Client: The target is a DNA binding protein, with this sequence: MPINLKIRKNEADKPKVKEIQDGYFFKRHNDVRIIRELESGVCCTIDLSDLSIRYYVNMQELKKMLSDWGSEVEIIRPKQANVNIGFEWRDAK

The starting minibinder is: MARRIARITEVTVSIGGSGRIRLEIPPGGVEIPAEVALARLRLIAEALARDAEAGARFRISPRRRRQ

Structure prediction before any mutation:
């Protein structure tokens, strides 16, 4: 009985919540945020579409939230992401 | 207000050879005080500067001049 090894271990290389570090991204539906861990230990996430920011007490609390979302969340290593933000400057009026 | 406004008009994300994801931006873009936008962009850039390869994969385009 052969083991069907159509996937040798490439799927085992998918990032998991526990490996998250400063600079990682996560994607949920069409929302993509970058994760920052600040010097104080406070963490934040920044939405790439509007630059809104949300704070978390620490990395462990953020990881718990992401784990609770389960399969809805895709973790993305910094090296796996290519991000472009296009914007214009104008005067306030 | 003498402060400038940053208007975000496009965001795209490419992940590991998967297709590009164009994030939904409202018509007319997302407007943010420039000072706030720069502070947020600095936080992003600082995380990615520690990895030169990752930093090369994050770009901020002040305006797309060509199609």
């Amino acid at each position: 009985m052969p083991i069907n090894l159509k996937i040798r271990k490439n799927e085992a290389d998918k990032p998991k919540v526990k490996e998250i570090q400063d600079g990682y991204f996560f994607k949920r539906h069409n929302d993509v945020r970058i994760i920052r861990e600040l010097e104080s230990g406070v963490c934040c996430t920044i939405d790439l579409s509007d630059l809104s920011i949300r704070y978390y007490v620490n990395m462990q609390e953020l990881k718990k939230m992401l784990s609770d979302w389960g399969s809805e969340v895709e973790i993305i290593r910094p090296k796996q992401a290519n991000v472009n933000i296009g914007f214009e400057w104008r005067d306030a009026k | 207000m003498a402060r400038r406004i940053a208007r975000i008009t496009e965001v795209t994300v490419s992940i590991g050879g998967s297709g590009r994801i164009r994030l939904e931006i409202p018509p007319g873009g997302v407007e943010i005080p420039a000072e706030v936008a720069l502070a947020r962009l600095r936080l992003i850039a600082e995380a990615l500067a520690r990895d030169a390869e990752a930093g090369a994969r994050f770009r901020i385009s002040p305006r797309r001049r060509r199609q």

Consultant: The structures are computed, and every effect on binding is a prediction that no experiment has tested.

Client: The first mutant is R7->N in the binder. What does R7 touch, and how does the change fare?

Consultant: R7, on the first strand, pairs its backbone with the target's E88 and forms a salt bridge to it, while lying near the target's positive R90. The mutant ranks about level with the start, which remains the parent, the design each change is made on. Asparagine keeps the backbone pairing, and losing an attraction and a repulsion together may even out.

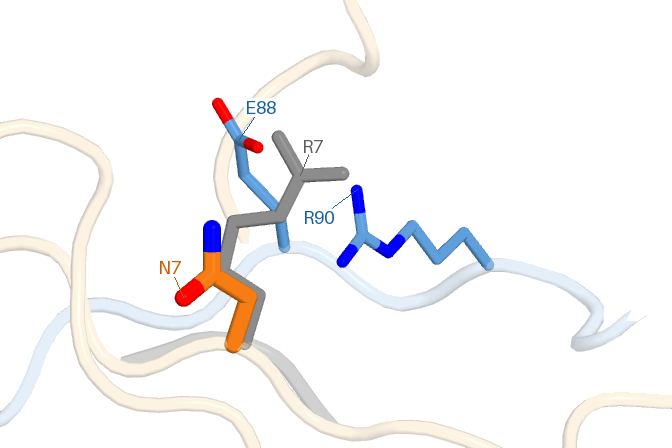
R7->N beside the target's E88 and R90, with the old side chain gray, the new one orange and target residues blue. The close-ups each come from a single predicted structure, whose polar contacts are dashed; the description keeps to bonds found in a majority of the models.

Client: What about R57->T, on the fourth strand?

Consultant: R57 lies against the target's K79, A81 and N82, and hydrogen bonds to the backbones of K79 and V83. The ranking hardly moves, so the parent stays. Threonine pairs its backbone with A81 and V83 and hydrogen bonds to N82, apparently an even trade.

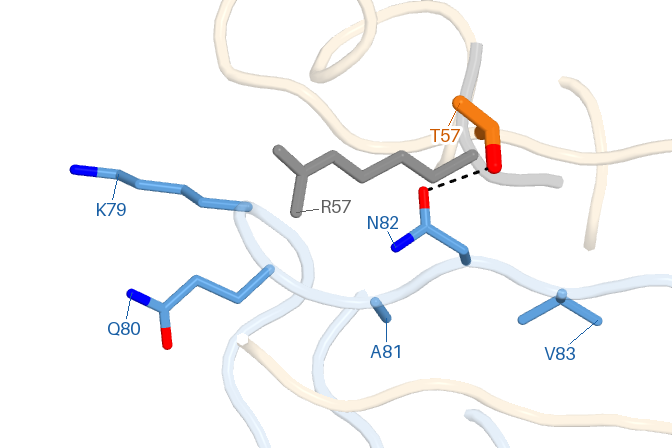
R57->T with the target's stretch from K79 to V83.

Client: And D51->Y, in the helix?

Consultant: D51 rests against K79 in a target loop. This mutant ranks higher and becomes the parent. Tyrosine hydrogen bonds to the backbone of the target's D22 and lies against its P78. The long aromatic side chain probably helps by bridging two target loops, offering a ring to the proline and a polar tip to the backbone.

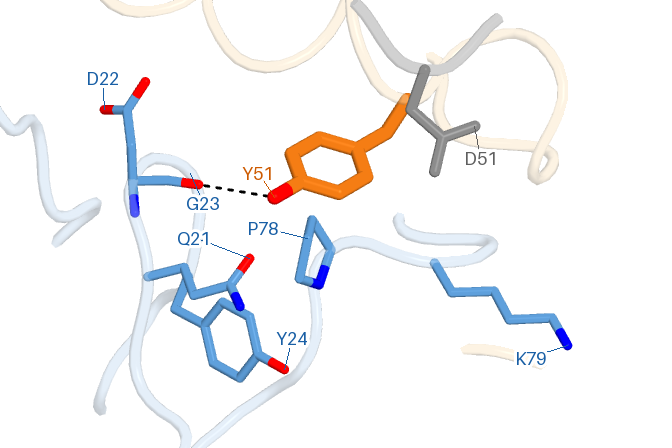
D51->Y among the target's D22, G23, P78 and K79.

Client: How does I32->Y do on the third strand?

Consultant: I32 sits against the target's D50 and L51. The mutant ranks lower, so isoleucine stays. Tyrosine keeps both contacts and adds hydrogen bonds to the target backbone at D50 and S52, but other contacts shift, and the binder's A54 loses its pairing with the target's Q80. The larger ring may disturb the fit by more than its new bonds repay.

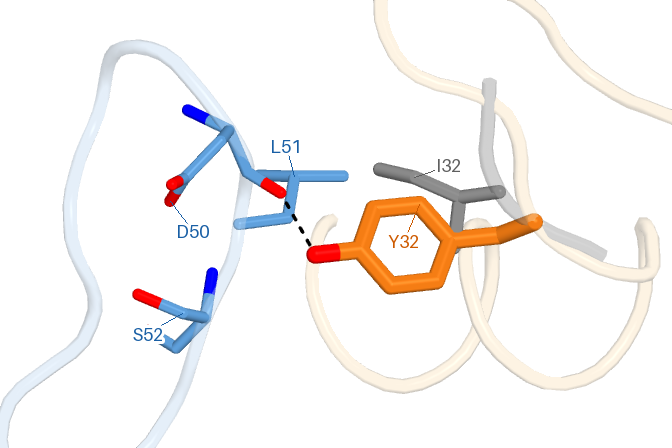
I32->Y next to the target's D50, L51 and S52.

Client: What happens with R3->S?

Consultant: R3, in the binder's opening loop, makes a backbone hydrogen bond with the target's A92. The rank is essentially unchanged, and so the parent stands. Serine makes the same bond, which suggests that the side chain matters little here.

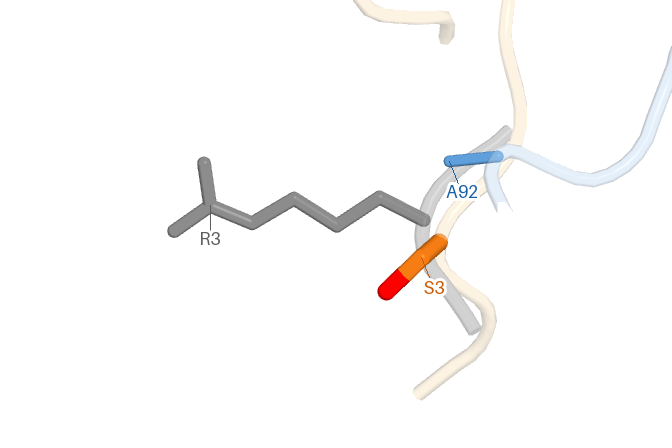
R3->S beside the target's A92.

Client: And P62->Y, on the fourth strand?

Consultant: P62 only grazes the target's F87. The mutant ranks alongside the parent and is not kept. Tyrosine does settle against the target's F87 and W89, and the contacts don't explain why this extra aromatic packing brings no gain.

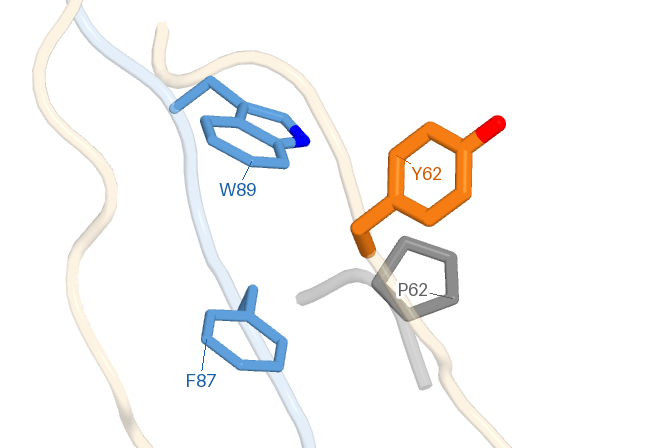
P62->Y with the target's F87 and W89.

Client: What does R40->E do in the helix?

Consultant: R40 lies across the target's L51 and I53 and hydrogen bonds to the L51 backbone. The mutant ranks far lower and is dropped. It has no reliably predicted placement on the target, so its contacts can't be read. Plausibly, glutamate is too short for that packing, and it cannot donate a hydrogen bond to a backbone carbonyl.

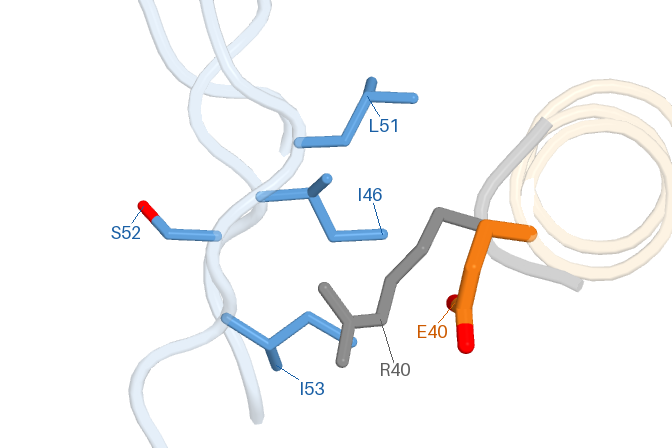
R40->E with the target's I46, L51, S52 and I53.

Client: How about R66->I, in the binder's tail?

Consultant: R66 leans on the target's E88. The two designs rank about equally, and the parent is retained. Isoleucine touches the target's E88 and R90 and pairs its backbone with W89. Contacts made by a potentially mobile tail may be worth little.

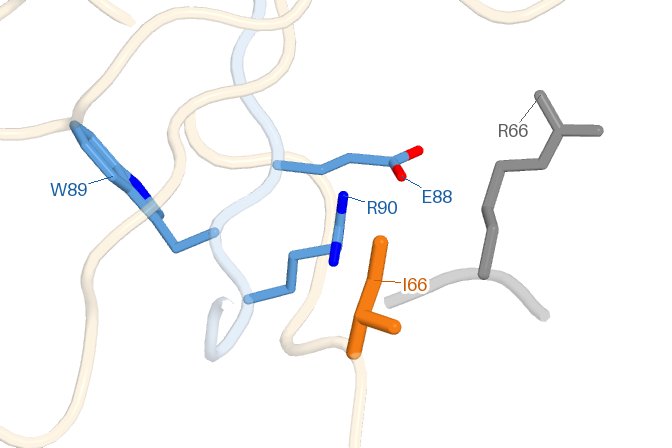
R66->I near the target's E88, W89 and R90, with the old binder laid onto the new pose.

Client: And A2->L, at the other end?

Consultant: A2, a loop residue, touches the target's D91. This one ranks much like the parent and is set aside. Leucine finds no lasting contact, so its larger hydrophobic surface seems to go unused.

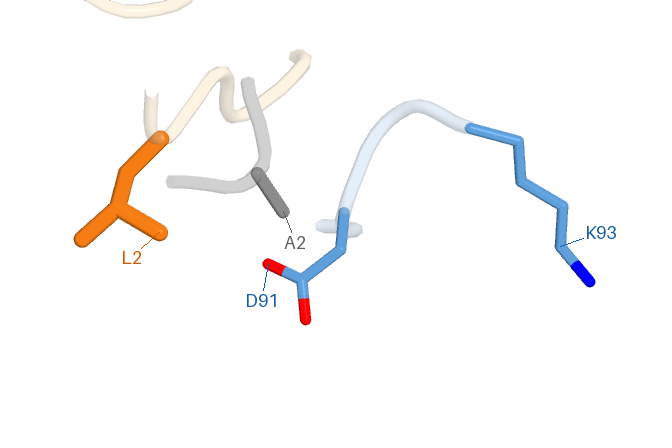
A2->L near the target's D91 and K93.

Client: What comes of T9->M, on the first strand?

Consultant: T9 pairs its backbone with the target's G86, hydrogen bonds to it through the side chain too, and touches the target's E88. The ranking holds steady, leaving the parent in place. Methionine gives up the side-chain bond but keeps the pairing and the E88 contact, so the hydroxyl looks dispensable.

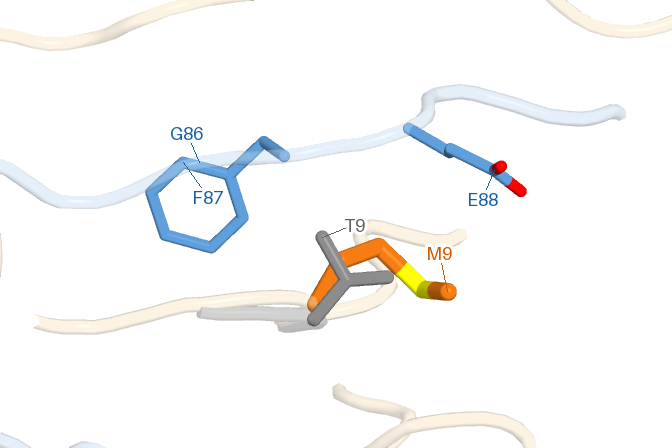
T9->M alongside the target's G86, F87 and E88.

Client: What about R40->L?

Consultant: The change removes the helix arginine that covers the target's L51 and I53 and bonds to the L51 backbone. It ranks far lower than the parent, and R40 stays. Again no dependable bound arrangement emerges. Since both an acidic and a hydrophobic replacement fare badly, the site probably needs arginine's combination of reach, positive charge and hydrogen bond donors.

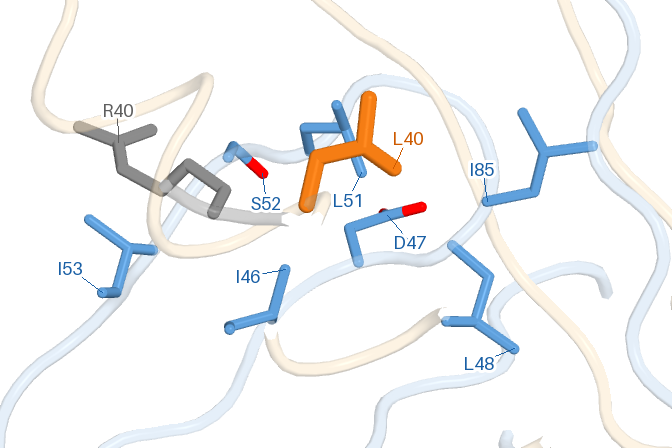
R40->L laid onto the earlier design's pose, near target residues including I46, L51 and I53.

Client: And S14->T, on the first strand?

Consultant: S14 pairs backbone to backbone with the target's N82. The result is a near tie, so serine remains. Threonine preserves the pairing, and its extra methyl group appears to add nothing at the interface.

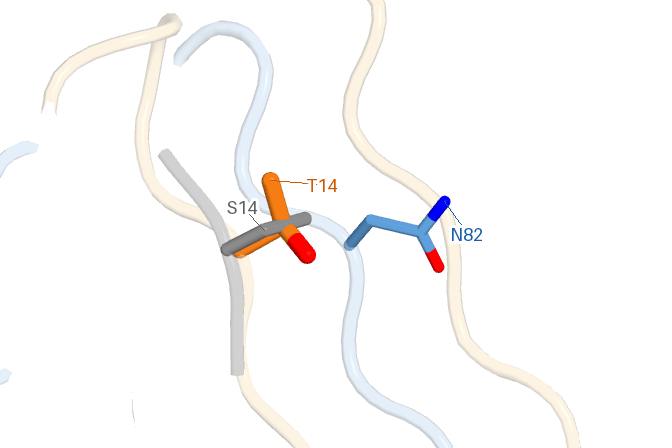
S14->T opposite the target's N82.

Client: How does G19->R fare on the second strand?

Consultant: G19 has no consistent contact with the target. The mutant ranks far higher and is the new parent, carrying Y51 with it. Arginine reaches the target's E74 and forms a salt bridge. It also comes near the target's positive K27, but the new attraction, from a position that offered nothing before, likely outweighs that repulsion.

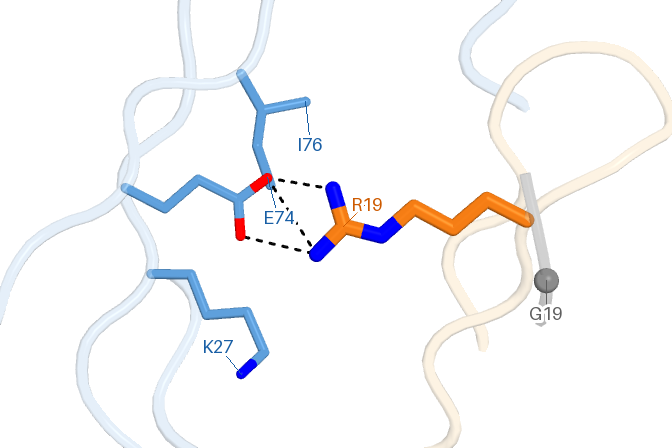
G19->R with the target's K27, E74 and I76.

Client: What does R7->E do?

Consultant: In this parent, R7 touches the target's E88, pairs with its backbone and forms a salt bridge to it, with the target's R90 close by. This mutant ranks far lower and is discarded. Glutamate keeps the pairing and gains a salt bridge to R90, but puts a negative charge beside E88. Asparagine is tolerated in the starting design, so repulsion from E88 is a likelier cause than the lost bridge alone.

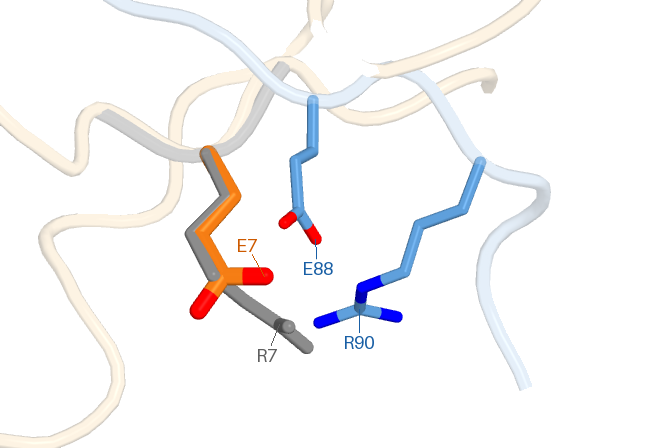
R7->E beside the target's E88 and R90.

Client: And I60->P, on the fourth strand?

Consultant: I60 presses against the target's F87. There is no real difference in rank, and the parent carries on. Proline hardly reaches F87, and some packing from the binder's first strand is lost too. Proline usually suits strands poorly, and the contacts don't explain why it is tolerated.

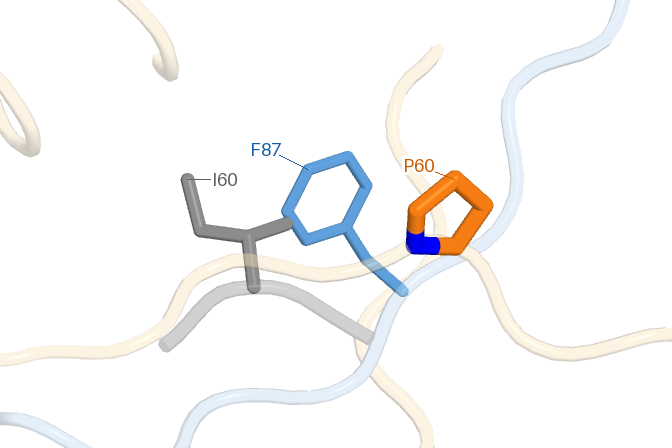
I60->P by the target's F87, with the old binder laid onto the new pose.

Client: What about L41->F, in the helix?

Consultant: L41 nestles against the target's L51 and F87. Phenylalanine ranks higher, and it joins Y51 and R19 in the parent. The ring keeps both contacts and also reaches the target's I85, as the binder's I8 now does. It probably fills this hydrophobic patch more completely than leucine can.

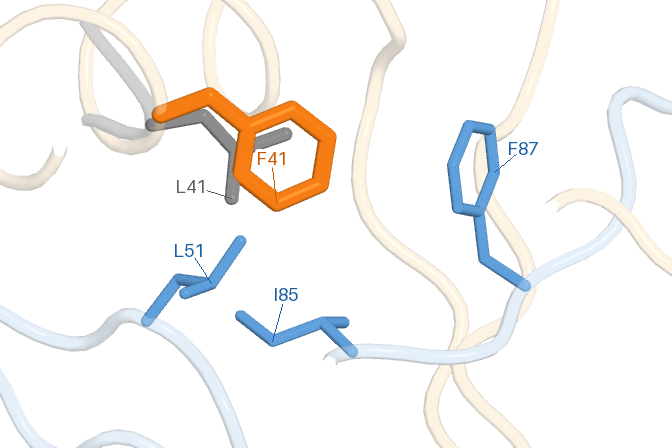
L41->F among the target's L51, I85 and F87.

Client: How does R50->H compare?

Consultant: R50, further along the helix, touches the target's D22 and forms a salt bridge with it. The mutant ranks on a par with the parent, which keeps arginine. Histidine hydrogen bonds to D22, so one polar interaction seems to stand in for another.

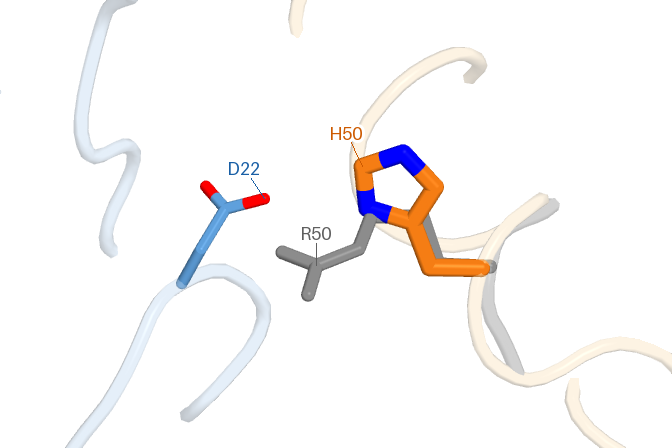
R50->H facing the target's D22.

Client: And I25->N?

Consultant: I25, in a binder loop, rests on the target's S49. With asparagine the design ranks lower, so the change is not adopted. It scarcely meets S49, and the binder's I8, I15 and G16 lose contacts with the target's L51, A81 and Q80, respectively. Isoleucine's nonpolar bulk may help seat the binder well beyond this loop.

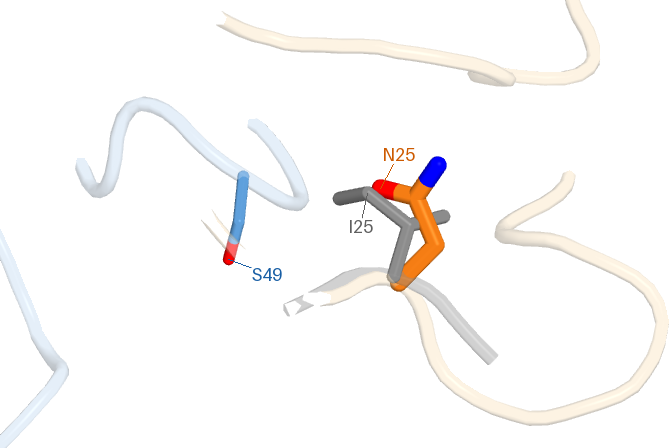
I25->N next to the target's S49.

Client: Which design is best overall?

Consultant: The one combining D51->Y, G19->R and L41->F. It ranks far higher than the start, and its interface is predicted with confidence. Its sequence is: MARRIARITEVTVSIGGSRRIRLEIPPGGVEIPAEVALARFRLIAEALARYAEAGARFRISPRRRRQ

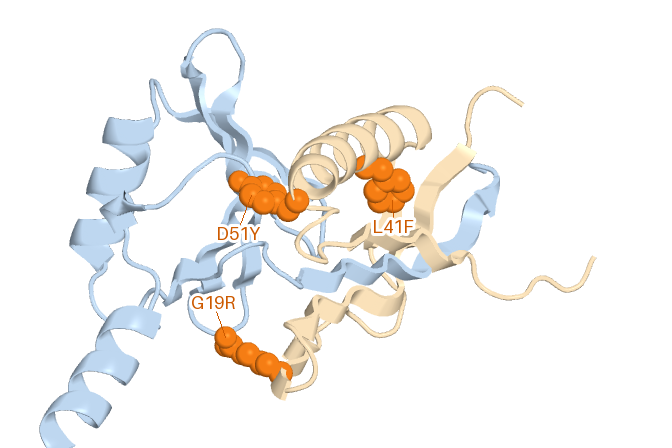
The whole final complex, with the target pale blue, the binder pale orange and the side chains that differ from the start as orange spheres.

Client: So what does this target want from a binder?

Consultant: The predictions favor two binder strands pairing with the target strand that runs from A81 to D91. Those bonds use the backbone, which may be why binder positions 9, 14 and 57 accept the replacements tried.

Beside the strands, they favor hydrophobic side chains: an aromatic ring at binder position 41 against the target's L51, I85 and F87, and isoleucine at 25 and 32 along the target's S49 to L51. The binder's V11, I44, L48 and F58 also cover hydrophobic target surface, though no mutant probes them.

Long side chains with polar ends are favored at three binder positions: arginine at 40 for the target's L51 backbone and the surface around it, arginine at 19 for the target's E74, and tyrosine at 51 between the target's D22 and P78. At 50, either arginine or histidine serves D22.

The predictions disfavor glutamate or leucine at binder position 40, a negative charge at 7, tyrosine's bulk at 32 and a small polar residue such as asparagine at 25. Extra contacts from 62 or 66 bring no predicted gain in binding, so a new contact is best judged together with the fit of the whole interface.